# Editing a nanobody against an HNH domain-containing protein

Target, an HNH domain-containing protein from Faecalibaculum rodentium: MKYGYCFLCGKWSLLERHHIFGGAYRKKSEKYGLVVDLCGIECHREGPNAAHRNKETMDKLHQYGQKKYMCEHNANIDEFRQEFGKNYL

Starting nanobody, numbered sequentially along the chain: QVQLVESGGGLVQAGGSLRLSCAASGITFNDYVMGWYRQAPGKERELVAGINLIIDVIYYADSVKGRFTISRDNAKNTVYLQMNSLKPEDTAVYYCAANHIDDSETMYWGQGTQVTVSS

The predicted pose of the binder on its target:
Amino acid sequence: MKYGYCFLCGKWSLLERHHIFGGAYRKKSEKYGLVVDLCGIECHREGPNAAHRNKETMDKLHQYGQKKYMCEHNANIDEFRQEFGKNYL
Amino acid sequence: QVQLVESGGGLVQAGGSLRLSCAASGITFNDYVMGWYRQAPGKERELVAGINLIIDVIYYADSVKGRFTISRDNAKNTVYLQMNSLKPEDTAVYYCAANHIDDSETMYWGQGTQVTVSS
Repeated sequence: MKYGYCFLCGKWSLLERHHIFGGAYRKKSEKYGLVVDLCGIECHREGPNAAHRNKETMDKLHQYGQKKYMCEHNANIDEFRQEFGKNYL
Repeated sequence: QVQLVESGGGLVQAGGSLRLSCAASGITFNDYVMGWYRQAPGKERELVAGINLIIDVIYYADSVKGRFTISRDNAKNTVYLQMNSLKPEDTAVYYCAANHIDDSETMYWGQGTQVTVSS
């Protein structure tokens, strides 16, 4: 963990790594750099817009991660779906 | 070079409203997390509202929820802070700030604009 500005709110804090695609896809998120750094309480775990507590925030992060993967790998939606099991766009 | 220019500060009576603007230049606007910070005399600078311009996630400090609204205009590369129901404790210098999503350690700051709320 390191200090920095949070990906979601911009607050200077001790940052926690959030794997955009979790569970079975956590290792792929790590492999492809689909990780964002979040302030721990407010944006990662417990605040009203926290990734682990807010479906809209999580959906937006999934869409961001899919776009990032597709851009960096020149992948289409079908190729993304084969890698990550679902289309989030 | 990244430049952030605030405007819209001033003197207002308690209960009144102000709208701050922050015009950004020298950036790819949708690669940034932007926000408004404020600093009152003798206090530390605090984040008031933030917006991730890539995914449109918005943050408000508890002290301003329901009273302040952050918004953006992509065509003008501008972020706004609508401040309603202003209180004397909102008196501060308000700073626009921008952080590139790929550089969590660098913040660009505007010069600040004074907001004074009288009783």

All structures and effects on binding were predicted by computer, not measured.

## V57T + I101T + E105D + T106S

Binder V57 in CDR2 packed against target L8, and I101 in CDR3 against target F7 and Y64. Binder E105 and T106 only grazed the target. The predicted effect on affinity was detrimental, and the starting design remained the parent sequence.

Binder T57 added a hydrogen bond to the target's L8 backbone, but T101 lost target Y64. Replacing hydrophobic side chains with threonine may have cost more than the bond repaid.

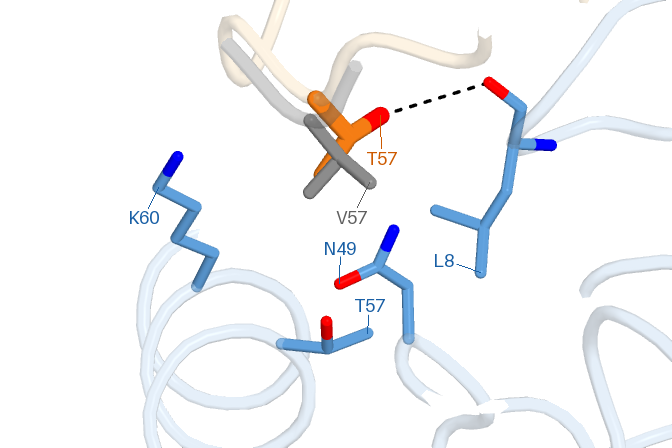
V57T near target L8, N49 and K60, with the old side chain gray, the new one orange and target residues blue. The close-ups each come from a single predicted structure, whose polar contacts are dashed; some don't hold up in repeat predictions, and the text doesn't count them.

## V57E + Y59A + S104D

Besides V57, this candidate changed binder Y59, which lay against target C9 and E42 and hydrogen-bonded to K11, and binder S104, which paired backbones with target Y5. The edits were predicted to weaken binding greatly.

No reliable pose emerged. Placing a charge beside target L8 and removing the tyrosine ring were both plausible causes.

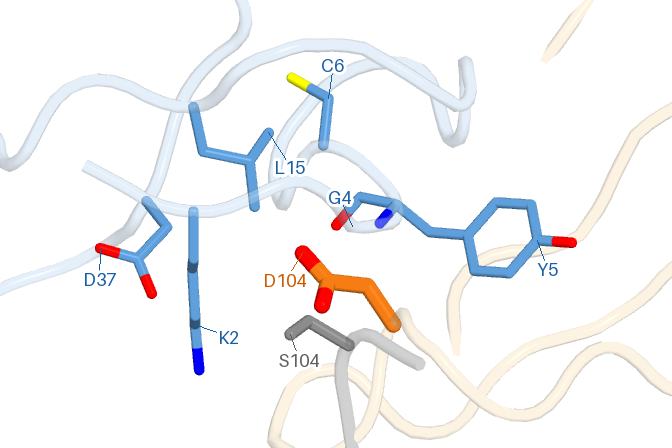
S104D overlaid on the parent's pose, near target K2, G4 and Y5.

## V33I + V57I + I58V + I101L

Binder V33 in CDR1 touched target F7 and C9, and the backbone of binder I58 bonded to target N49. V57 and I101 again started from their original contacts. This form was expected to grip about as tightly as the parent sequence, which was retained.

Binder I33 kept only target F7, I57 shifted to target T57 and K60, and L101 made little contact. Binder V58 kept its backbone bond, and S104 gained a bond to target K2. Gains and losses apparently balanced.

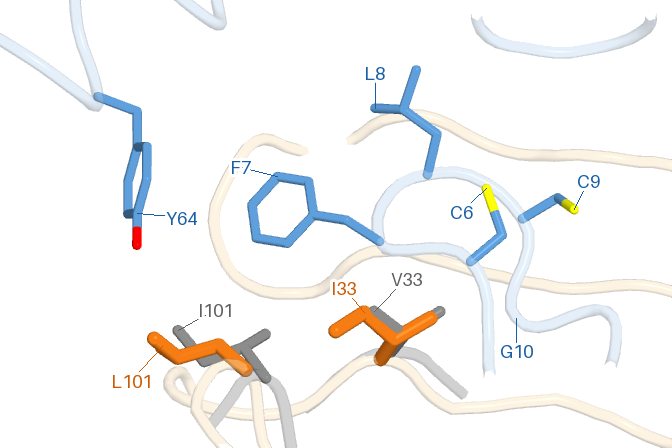
V33I and I101L near target F7, C9 and Y64.

## V33D + I54F + I101W + T106I

Binder I54 and I101 both leaned on target Y64, V33 sat against target F7 and C9, and T106 was peripheral. Due to these edits, the modelled interaction was severely undermined.

The candidate could not be placed with confidence. Burying an aspartate, or crowding two new rings around target Y64, could have been responsible.

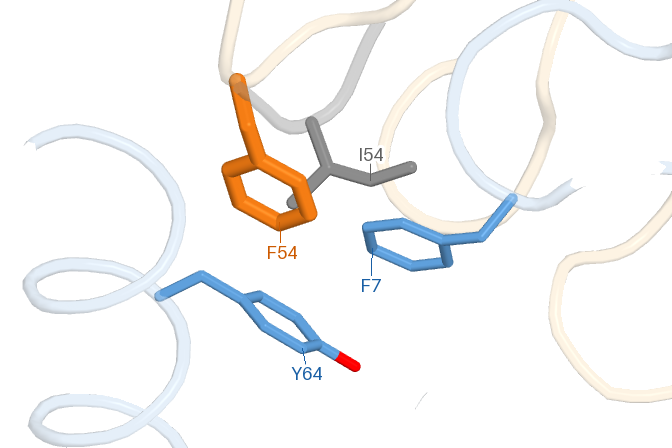
I54F overlaid on the parent's pose, near target F7 and Y64.

## S104I + M107I

Both CDR3 residues met target Y5, S104 through its backbone and M107 through packing. The prediction for this pair was favorable, and it became the parent sequence.

Binder I104 kept the backbone bond and added packing against target K2, G4 and L15, while I107 stayed on target Y5. The extra buried surface probably helped, though the edits were not tested separately.

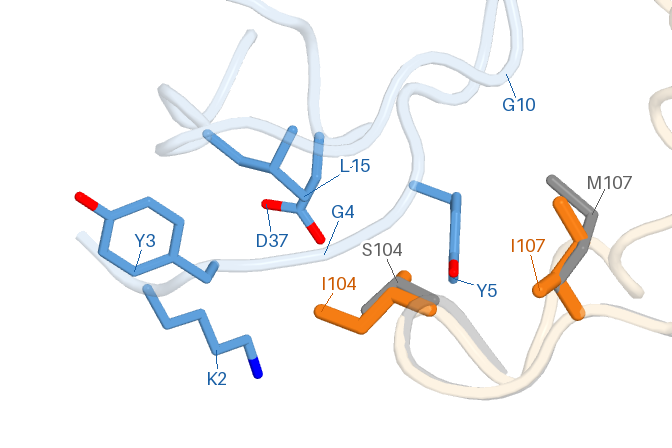
S104I and M107I near target K2, G4, Y5 and L15.

## D56V + V57A

The backbone of binder D56 bonded to target K60, and V57 covered target L8. The computed effect on affinity was strongly detrimental.

The backbone bond survived, but binder A57 hardly reached target L8. Lost packing was a likely cause, as was removing a negative charge near a lysine.

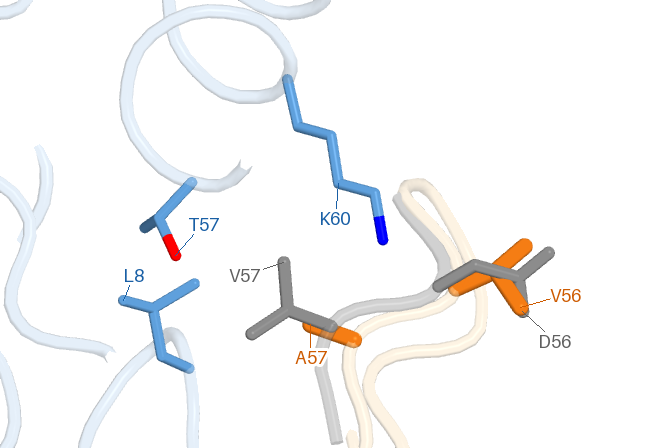
D56V and V57A near target L8 and K60.

## I54W + T106Y

Binder I54 rested on target Y64, while T106 brushed target Y5. The pair was predicted to weaken binding sharply.

Both new rings kept those contacts, but their surroundings shifted. Binder I55 traded target Y64 for L8, V33 lost target F7, and Y59 lost its bond to target K11. Although binder V57 and I101 gained contacts, the bulky tryptophan may have displaced CDR2.

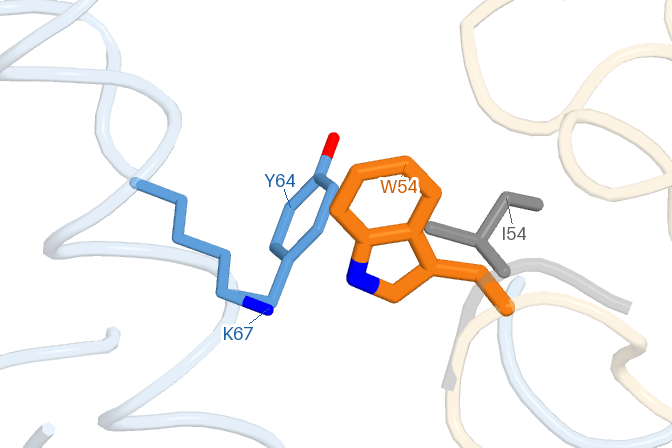
I54W near target Y64 and K67.

## V33T + N52L + I107R

Binder V33 touched target F7, N52 hydrogen-bonded to that residue's backbone, and I107 lay on target Y5. This form was expected to grip far less tightly.

Binder T33 now bonded to the target's F7 backbone, L52 packed against target F7 and L8, and R107 bonded to the target's G10 backbone. Binder I55 lost target L61, and Y59 switched its bond from target K11 to E42. These contacts did not readily explain so large a drop.

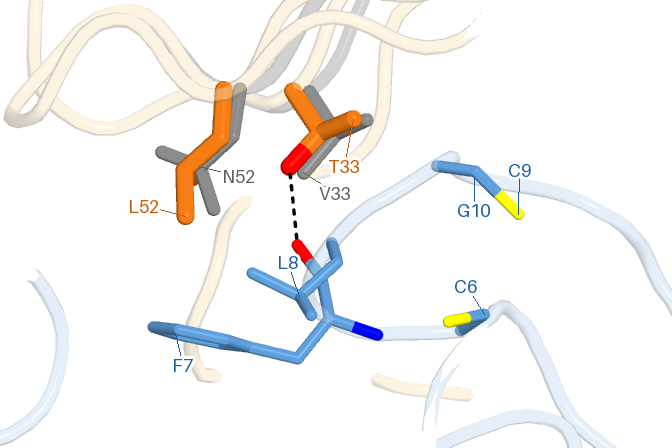
V33T and N52L near target F7, L8 and C9.

## V33A + I104P + I107R

Binder I104 paired backbones with target Y5 and packed nearby, I107 touched the same tyrosine, and V33 met target F7. With these edits, the predicted interaction was badly undermined.

No dependable pose was found. Proline lacks a backbone NH and may have disrupted the pairing, although the other edits could also have contributed.

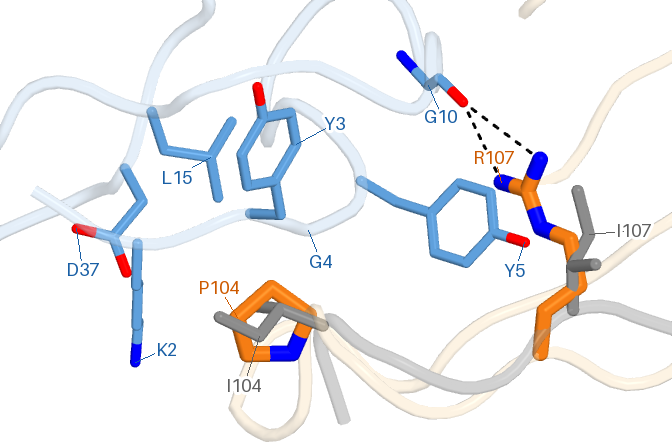
I104P and I107R near target G4, Y5 and G10.

## N52Q + V57I + N99W + I104V

Binder N52 bonded to the target's F7 backbone, V57 touched target L8, and N99 and I104 both met target Y5. The computed result was highly unfavorable.

The binding pose was uncertain. A longer amide at 52 may have missed its backbone partner, or tryptophan at 99 may have lacked room.

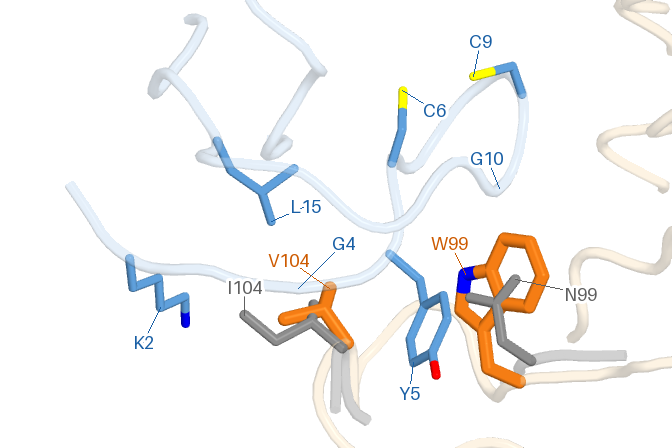
I104V and N99W near target G4, Y5 and C9.

## I55V + N99V

Binder I55 nestled among target K60, L61 and Y64, and N99 lay against target Y5. The expected effect on affinity was detrimental.

Binder V55 touched target F7 and Y64 but lost K60 and L61, while V99 kept target Y5. Valine was probably too short to span this patch.

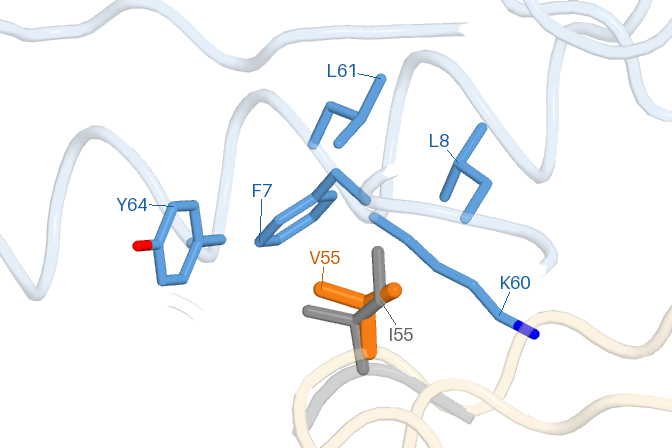
I55V near target F7, K60, L61 and Y64.

## N99Q + I104W + I107M

All the original residues contacted target Y5, and binder I104 also reached target K2, G4 and L15. The edits were predicted to weaken binding considerably.

With no trustworthy pose, the cause was unclear. Tryptophan may have been too large beside the paired backbones.

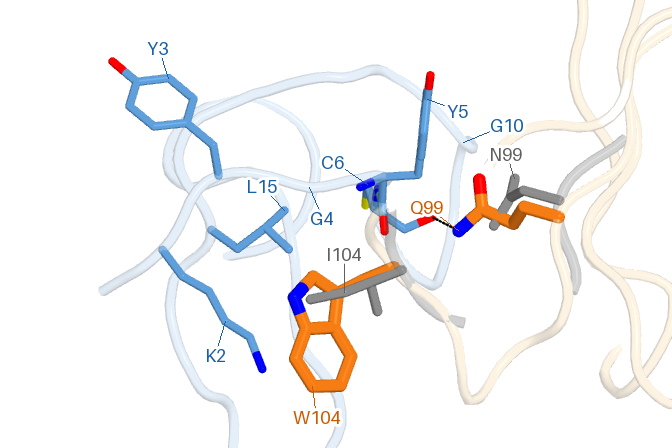
I104W and N99Q near target K2, G4 and Y5.

## N30R + D31E + I104S + I107M

Binder N30 and D31 in CDR1 had no lasting target contacts, while the other edits restored the starting residues beside target Y5. This form was modelled as gripping less tightly.

Binder R30 and E31 also stayed clear of the target. Binder S104 kept its backbone bond but gave up the packing on target K2, G4 and L15, a likely cost with nothing to offset it.

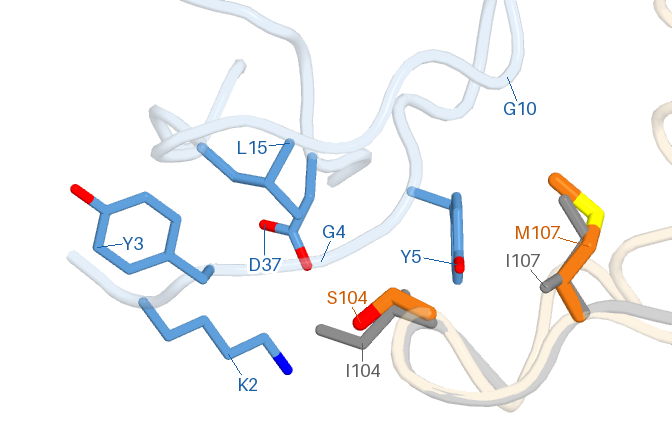
I104S and I107M near target K2, Y5 and L15.

## V33W + E105I + I107M

Binder V33 touched target F7, E105 skimmed target Y3, Y5 and W12, and I107 packed on target Y5. Due to these edits, the predicted interaction was reinforced, and the candidate became the parent sequence.

Binder W33 hydrogen-bonded to the target backbone at L8 and C9 and packed against C9 and G10. Binder I105 reached target W12, and M107 kept target Y5. Tryptophan's combination of a broad ring and an NH donor plausibly suited this loop, though its contribution was not isolated.

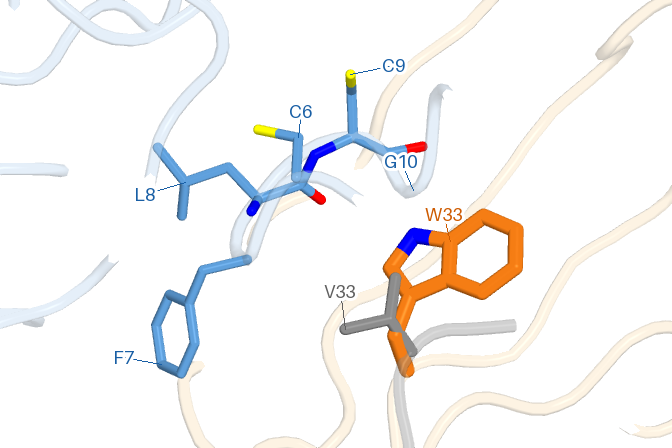
V33W near target L8, C9 and G10.

## I54R + I55L + I104S + T106Y

Binder I54 and I55 shared target Y64, with I55 also touching K60 and L61. Binder I104 packed on target K2, G4 and L15, and T106 grazed target Y5. The prediction was favorable, and these edits were carried into the parent sequence.

Binder R54 kept target Y64, L55 added target F7, and S104 exchanged its packing for a hydrogen bond to target K2. Binder Y106 remained marginal, and I105 loosened from target W12. Leucine's fit and serine's new bond may have outweighed the losses.

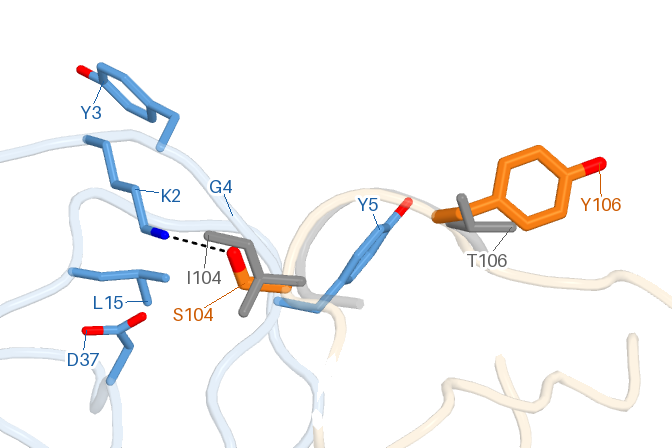
I104S and T106Y near target K2, Y5 and L15.

## L55F + Y59I + I101K + Y106H

Binder L55 spanned target F7, K60, L61 and Y64. Binder Y59 lay against target C9 and E42, I101 touched target F7, and Y106 was peripheral. The computed effect on affinity was strongly detrimental.

Binder F55 gained target L8 and a backbone bond to K60, and K101 reached target Y64, but I59 lost target E42. Binder W33 and V57 lost their contacts with target L8, and D56 its bond to target K60. Phenylalanine may have pushed its neighbors aside.

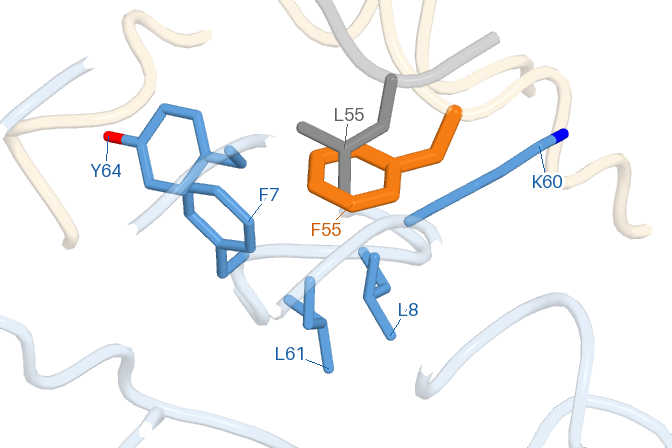
L55F near target F7, L8, K60 and Y64.

## R54D + D56E + I58M

Binder R54 rested on target Y64, D56 made a backbone bond to target K60, and I58 brushed target N49. The edits were predicted to weaken binding greatly.

Binder D54 formed a salt bridge with target K67 but left Y64, E56 lost the backbone bond, and M58 added nothing. An exposed salt bridge was probably poor compensation.

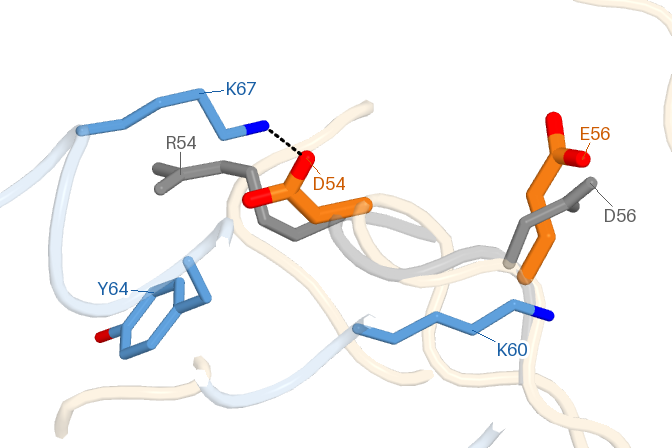
R54D and D56E near target K60, Y64 and K67.

## I101L + I105F + M107W

Binder I101 packed against target F7 and M107 against target Y5, while I105 skimmed target Y3, Y5 and W12. This form was expected to grip far less tightly, so the parent sequence stood.

No convincing pose was obtained. Leucine at 101 had been tolerated in an earlier combination, which cast more suspicion on the new aromatic rings.

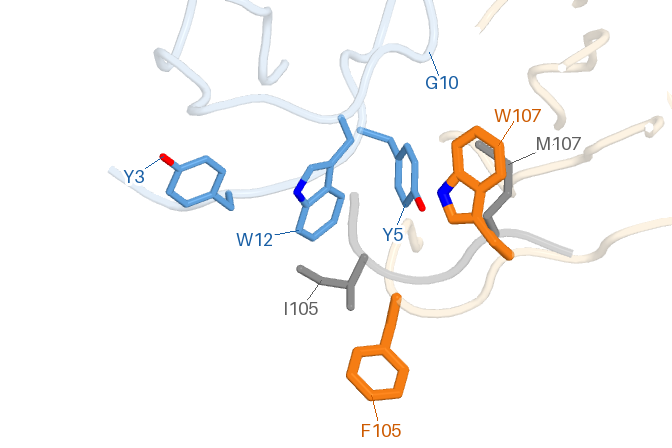
M107W and I105F near target Y3, Y5 and W12.

## What the predictions favor

The best design carried V33W + I54R + I55L + E105I + T106Y, with positions 104 and 107 back at their starting residues. It had a confidently modelled interface and was predicted to bind far better than the starting nanobody.

Final sequence: QVQLVESGGGLVQAGGSLRLSCAASGITFNDYWMGWYRQAPGKERELVAGINLRLDVIYYADSVKGRFTISRDNAKNTVYLQMNSLKPEDTAVYYCAANHIDDSIYMYWGQGTQVTVSS

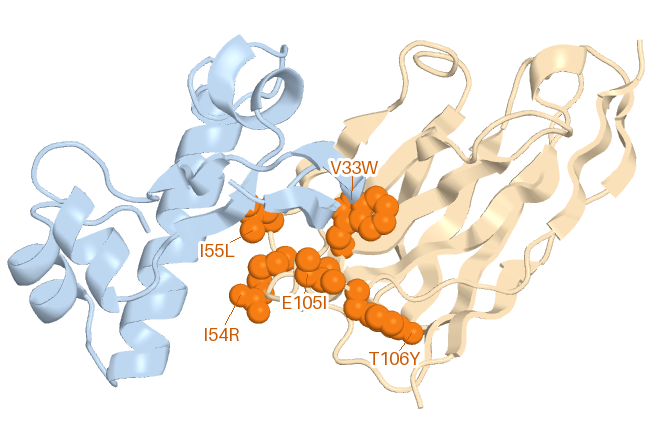
The final complex, with the target pale blue, the binder pale orange and side chains that differ from the start as orange spheres.

Along target F7 to G10, the predictions favor hydrogen bonds to the backbone from binder W33, Y37 and N52, supported by packing from V57, Y59 and I101. Near target K60, L61 and Y64, they favor a medium-sized aliphatic residue at binder 55, a side chain at 54 that lies on the tyrosine, such as arginine or isoleucine, and the backbone bond from D56. At target Y5, they favor backbone pairing from binder 104, with serine to bond or isoleucine to pack, and methionine or isoleucine at 107.

Candidates fared worse in the predictions when they shrank binder 55, 57 or 59, replaced N52, D56 or N99, put acids at 33, 54 or 57, or added aromatic rings at 54, 55, 101, 104 or 107. Because edits always came in groups, these warnings apply most firmly to the combinations tried.